The target is a peptidase A2 domain-containing protein from the Microgenomates group, possibly a single domain of it.

Target sequence: MSDFVEFSYSDIPVKALATSKRSILISRPIIPVTILYKSRFVQYQALLDTGADYNVFHADIADYLGINLTKGKTMKIAGIGGDSIKGYKHNVEMKVGRNLIMTTIVFSRQIPDNAIAVLGNQGFFDHFSVTFNYKAKTISIR

Starting minibinder sequence: QKFKAYDLNDAQMEILVRRIERFFEENPGEHRRQEKEFERLLKKGDREGLVRLFFKLWNDNPNLFEEFMEELDAQ

Modelled complex:
């Protein structure tokens, strides 16, 4: 049974209108994770996304971990605008709060530089029960 | 996106080992299987195993990683 942990939503400045002069804060369920591969690890932040089928990260993370990217199983995942993007599936260890799990991440070089890493159904939500409380701006993970 | 990446050098590995040693000293007899694993990994010089063990011990002691990172930053 996973240990209970609670995180706060992250406030992200975004423009209120296309006219660029003003920003508003939008709260998103972005949590800290640590990704471990062999003797290397990366501290990162990722968006909890119930609409994502997989964990999807930039391939730069794989490069820093020393993962041989193209040795992973090739996959296509849905991208922005309906186009698919190519990724490579790899096994890693992920630490979330006090929990260390074996999981998979799909790494892709086709993710836009400004896109946030996402945690999805296969690889995150199949390991944890997650409660989103937007009113209180908290996320509980057990 | 911003991230911090770690590939520990020998001195940093020594800090990690020392933190694991201190954890077992502070919790005598509570983690016998993990302590035996630690001794085996040390004897073999298994860096990957030592890092993985550190992450597993972190599950039982949330301050372990914070203390390790503070010592790294002080070096």
């Amino acid at each position: 049974m996973s240990d209970f942990v609670e995180f706060s939503y992250s406030d992200i400045p975004v423009k209120a209108l296309a006219t660029s002069k003003r920003s508003i804060l939008i709260s998103r369920p972005i949590i800290p994770v640590t990704i471990l591969y062999k003797s290397r690890f990366v501290q990162y932040q990722a968006l909890l996304d119930t609409g994502a089928d997989y964990n999807v990260f930039h391939a730069d993370i794989a490069d820093y971990l020393g993962i041989n990217l193209t040795k992973g199983k090739t996959m296509k995942i849905a991208g922005i605008g309906g186009d698919s993007i190519k990724g490579y599936k790899h096994n890693v260890e992920m630490k979330v709060g006090r929990n260390l799990i074996m999981t998979t991440i799909v790494f892709s070089r086709q993710i836009p530089d400004n896109a946030i890493a996402v945690l999805g159904n296969q690889g995150f939500f199949d390991h944890f029960s997650v409660t989103f409380n937007y009113k209180a701006k908290t996320i509980s993970i057990r | 996106q911003k991230f911090k990446a770690y590939d520990l050098n020998d001195a940093q590995m020594e800090i990690l080992v020392r933190r694991i040693e201190r954890f077992f000293e502070e919790n005598p007899g509570e983690h016998r299987r993990q302590e035996k694993e630690f001794e085996r990994l040390l004897k073999k010089g298994d860096r990957e195993g030592l890092v993985r063990l550190f992450f597993k011990l972190w599950n039982d002691n949330p301050n372990l990683f914070e203390e390790f990172m503070e010592e790294l930053d002080a070096q």

All structures and effects described here are computed, and none comes from a binding measurement.

The first mutant, Y6D, is expected to be a much weaker binder than the starting design, which serves as the template. Y6 lies in the binder's strand, where its backbone hydrogen-bonds to that of target F41. Its side chain packs against target F41 and Q43 and also hydrogen-bonds to Q43. With aspartate here, no reliable binding mode emerges. A short, charged side chain cannot cover the surface that the ring did, which probably leaves the paired strands poorly supported.

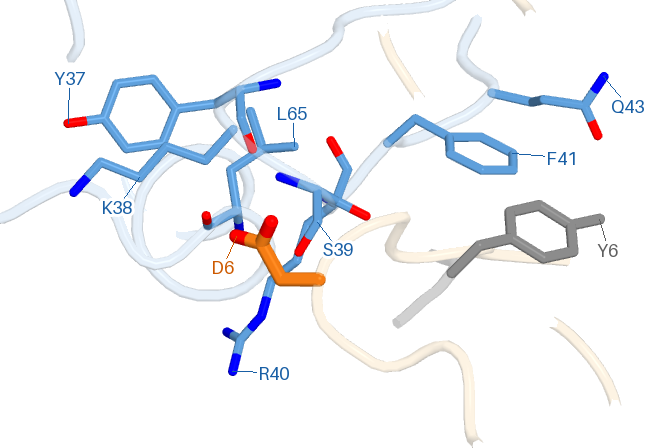
Y6D laid onto the template's pose near target R40, F41 and Q43, with the old side chain in gray, the new one in orange and target residues in blue. The close-ups each come from a single predicted structure, whose polar contacts are dashed; the text follows the consensus of the predictions, so the two can differ.

With L8Q, the modelled interface deteriorates sharply. L8, in the loop just after the binder's strand, rests against target F41, whereas the glutamine mutant cannot be placed on the target with confidence. A polar amide is plausibly a poor substitute for leucine beside that phenyl ring.

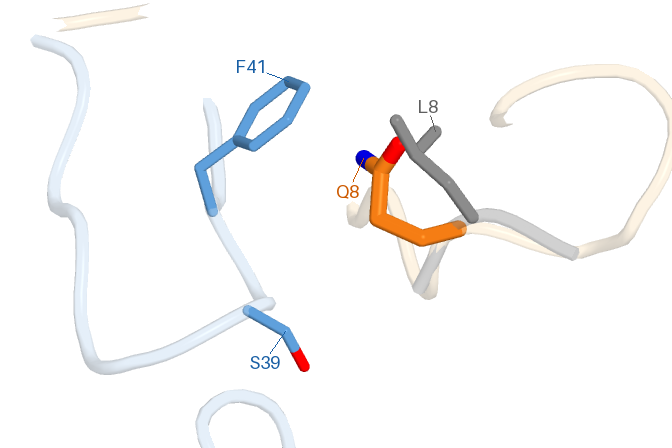
L8Q with target S39 and F41.

F68Q is predicted to destabilize the complex. F68, in the binder's fourth helix, only grazes target F41, and glutamine makes no lasting contact. The other losses lie farther away: binder E48 leaves target S39, binder N59 loses its hydrogen bond to target K95, and binder F65 comes off target F41. This suggests that F68 helps hold the helices in position.

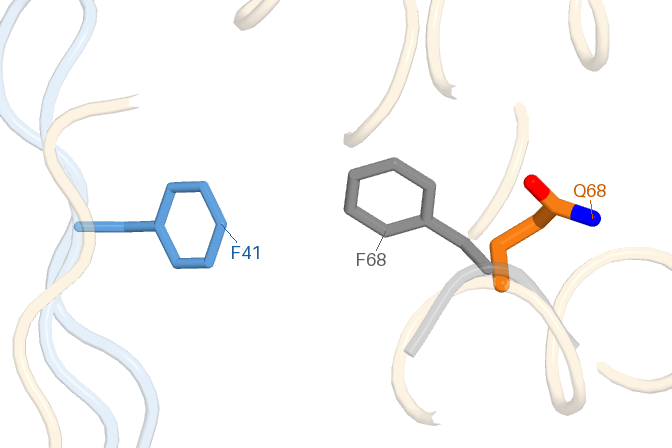
F68Q with target F41.

Combining K2E/A5V/D7V/L8P is predicted to destabilize the complex severely. In the template, binder K2 brushes target Y44, A5 packs against target Y64, D7 forms a salt bridge with target R40, and L8 lies against target F41. The mutant has no dependable pose. Removing the charge at position 7 or stiffening the loop with proline could each do harm, but the mutations cannot be judged separately.

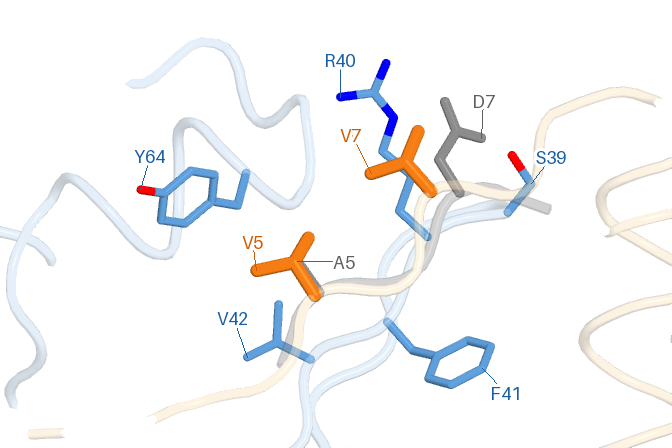
The A5V and D7V mutations with target R40, F41, V42 and Y64.

The charge reversal E48K is expected to give a weaker binder. E48, in the third helix, packs against target K38 and S39 in a loop, and lysine keeps only the K38 contact. Binder N59 gains a hydrogen bond to the backbone of target R98, while binder F55 loses target L100. Placing a positive charge beside K38 is a likely source of the penalty.

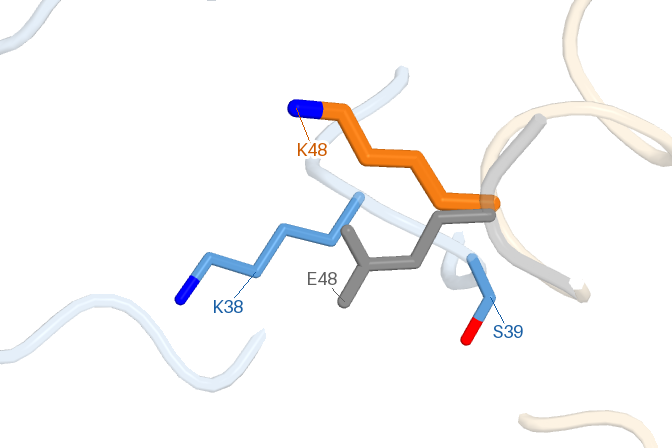
E48K with target K38 and S39.

The modelled interface also deteriorates with D7E. Both acids pack against target R40 and form a salt bridge with it, so the contacts do not explain the difference. Perhaps the longer, more flexible glutamate costs more to hold in place.

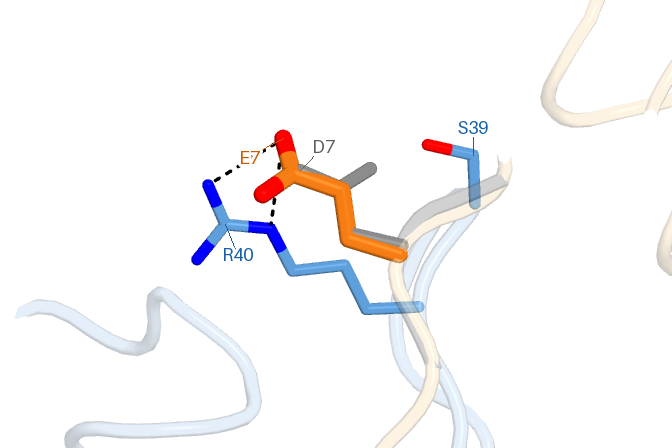
D7E with target S39 and R40.

Q1L is expected to make a stronger binder. At the binder's N-terminus, glutamine packs against target Y44 and I116 and hydrogen-bonds to the backbone of target Q45 and A117. Leucine gives up those hydrogen bonds and settles against target Y44, H58 and D60, while binder F65 loses its packing on target F41. Nonpolar contact may be worth more here than hydrogen bonds that compete with water at a chain end. This mutant becomes the template.

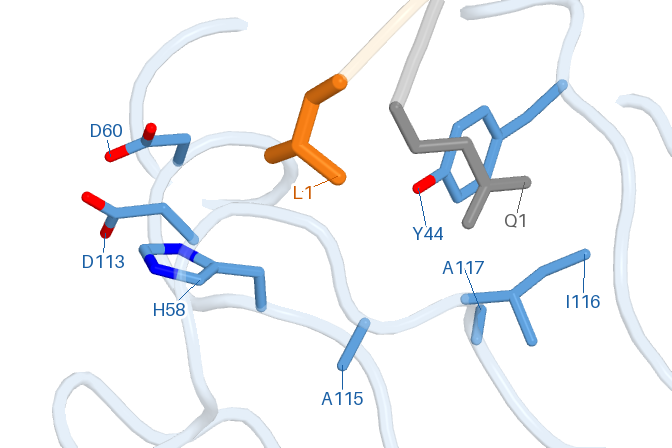
Q1L with target Y44, H58, D60, I116 and A117.

K56V is predicted to stabilize the complex and is carried forward. Both lysine and valine at this third-helix position make only glancing contact with target L100, so no new interaction accounts for the gain. One possibility is that removing a positive charge helps near a target surface bearing K95 and R98.

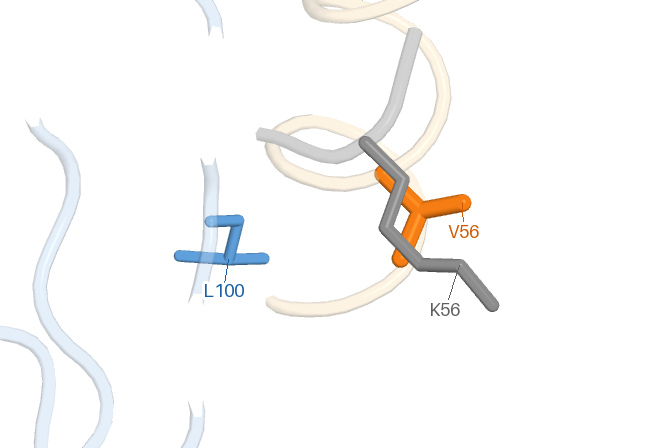
K56V with target L100.

A5N is expected to yield a far weaker binder. Alanine in the binder's strand packs against Y64 on a target helix, and asparagine still does. The contact alone therefore says little, but a larger polar group may fit badly against the ring, and asparagine is often unfavorable within a strand.

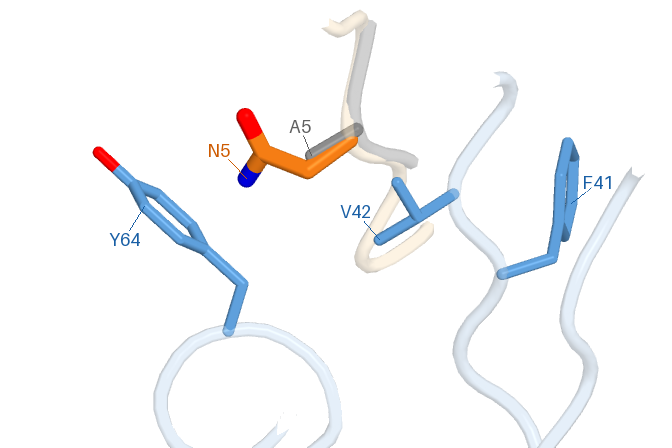
A5N with target F41, V42 and Y64.

R52Q is predicted to destabilize the complex. From the third helix, R52 packs against target E93 and forms a salt bridge with it. Glutamine, shorter and neutral, only skims target L36, K38 and E93. The lost charge pair is the most likely explanation.

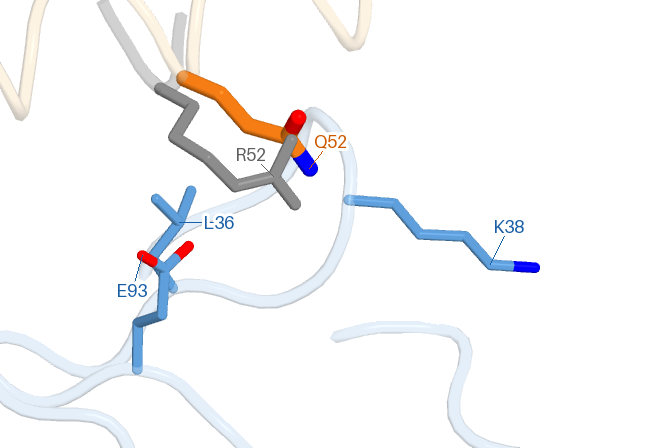
R52Q with target L36, K38 and E93.

Under L1F/R47K/V51A/R52N, the modelled interface deteriorates greatly, and no convincing pose remains. In the template, L1 sits against target Y44, H58 and D60, R47 lightly touches target S39, V51 packs against S39, and R52 pairs with target E93. Losing that salt bridge would fit the R52Q result, although the bulkier terminus or the smaller side chain at position 51 may also contribute.

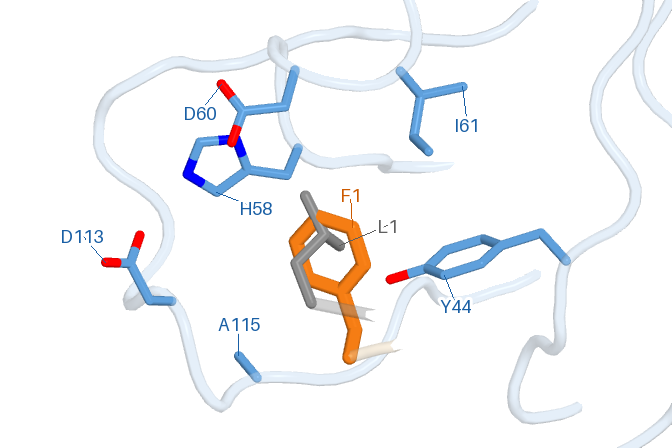
The L1F mutation with target Y44, H58, D60 and I61.

F65E is predicted to be strongly destabilizing. In the current template, F65 in the fourth helix has only slight contact with target Q43. Glutamate forms a new salt bridge with target K95, while binder R52 gains packing on target L36 and binder M69 on target Q43. Added contacts thus need not mean a better complex. The phenyl ring may support the binder's own packing in a way that a carboxylate cannot.

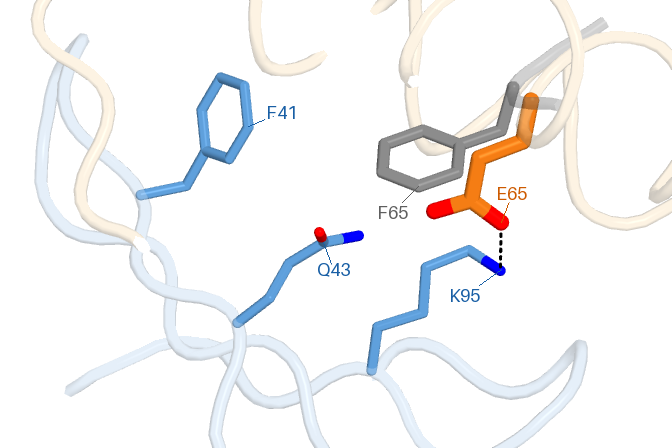
F65E with target F41, Q43 and K95.

The modelled interface improves with F3P/E48D/N59A/F65M, and all four mutations enter the template. In the N-terminal loop, proline retains phenylalanine's packing against target Y44, I61 and Y64, though not V42. D48 stays against target K38 and adds a hydrogen bond to the backbone of target S39. Where N59 made only faint contacts, A59 hydrogen-bonds through its backbone to target R98. M65 remains nonpolar and, like F65, just brushes target Q43.

Elsewhere, binder L1 trades target Y44 for Q45, binder R52 gains target L36, and binder P62 loses target R98. A stiffer terminus and the new hydrogen bonds could all help, but no single mutation can take the credit.

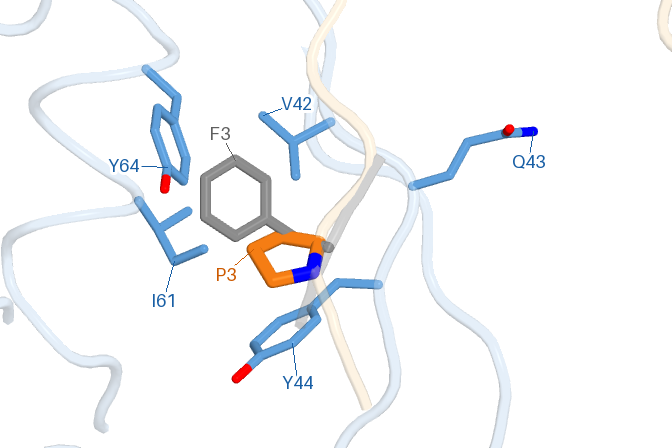
The F3P mutation with target V42, Y44, I61 and Y64.

L1Q/P3I/K4Q/D48E is expected to produce a weaker binder. L1 packs against target Q45 and I116 in this template, whereas glutamine scarcely reaches target Y44 and Q45. I3 keeps proline's partners, and Q4 keeps the backbone hydrogen bond to target Q43. E48 still meets target K38 but loses the hydrogen bond to target S39. The losses at positions 1 and 48 are plausible causes, though neither is isolated here.

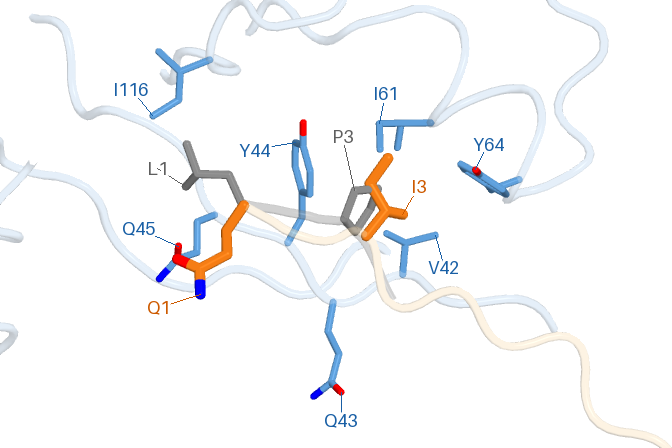
The P3I and L1Q mutations with target Y44, Q45, I61, Y64 and I116.

D60K is predicted to stabilize the complex, and the template takes it up. Binder D60, in the third helix, hardly touches target R98, while K60 hydrogen-bonds to it through the backbone. Binder P62 regains its packing on R98, and binder M65 now meets target F41. Because the new bond does not use the lysine side chain, the benefit may come from a subtle repositioning of the helix end.

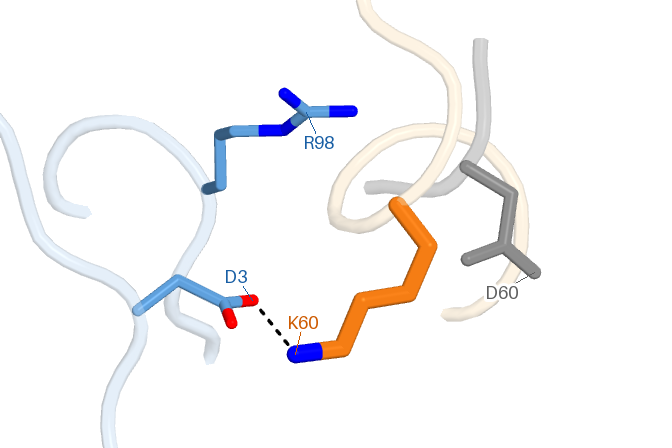
Binder D60K with target D3 and R98.

With D7E/R47V/R52K/K60R, the modelled interface deteriorates. E7 preserves the salt bridge to target R40, but this mutation was already unfavorable alone. V47 loosens arginine's contact with target S39, and K52 keeps the salt bridge to target E93 while losing target L36. R60 makes no persistent contact, so the backbone bond to target R98 disappears. Binder D48 gains a hydrogen bond to target S39, and binder M69 leaves target F41. Preserving every charge evidently does not guarantee the same fit, though the blame cannot be apportioned.

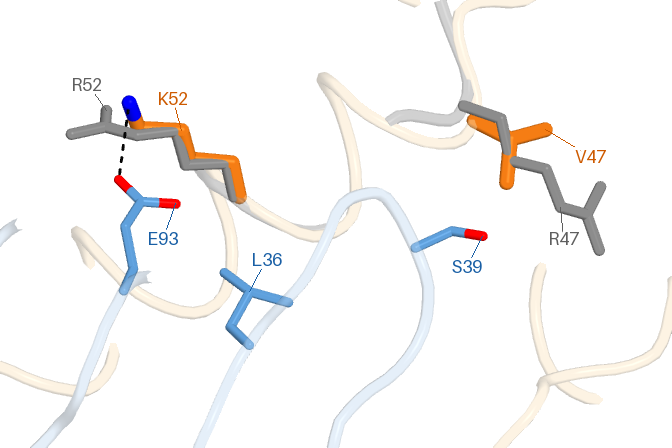
The R52K and R47V mutations with target L36, S39 and E93.

The best design is therefore the template carrying Q1L/F3P/E48D/K56V/N59A/D60K/F65M. Its interface is modelled with confidence, and it is expected to be a much stronger binder than the starting design.

Final sequence: LKPKAYDLNDAQMEILVRRIERFFEENPGEHRRQEKEFERLLKKGDRDGLVRLFFVLWAKNPNLMEEFMEELDAQ

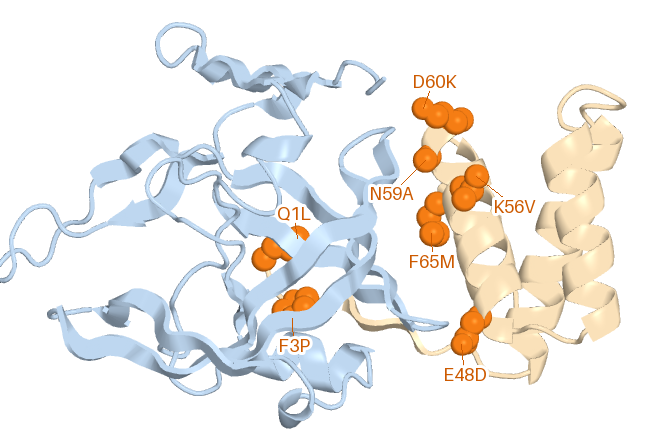
The final complex, with the target in pale blue, the binder in pale orange and the side chains that differ from the start as orange spheres.

For this target, the predictions favor a binder strand whose positions 4 and 6 pair through the backbone with target Q43 and F41. Along that strand, they prefer small alanine at 5 against target Y64, aromatic tyrosine at 6 over target F41 and Q43, and aspartate at 7 opposite target R40. Leucine suits flanking positions 1 and 8, and proline at 3 is compatible with the patch formed by target Y44, I61 and Y64.

On the binder's helices, the favored pattern is an acid at 48 beside target K38, arginine at 52 reaching target E93, valine at 56, and lysine at 60 with its backbone meeting target R98. Nonpolar V51, F55, M65 and M69 gather around target F41. F55 also covers target T34, L36 and L100, and W58 lies against target T34 and K95, although neither aromatic was varied.

The predictions argue against polar replacements at binder positions 5, 8, 65 and 68, losing the ring at 6, lengthening the acid at 7, putting a positive charge at 48, and neutralizing 52.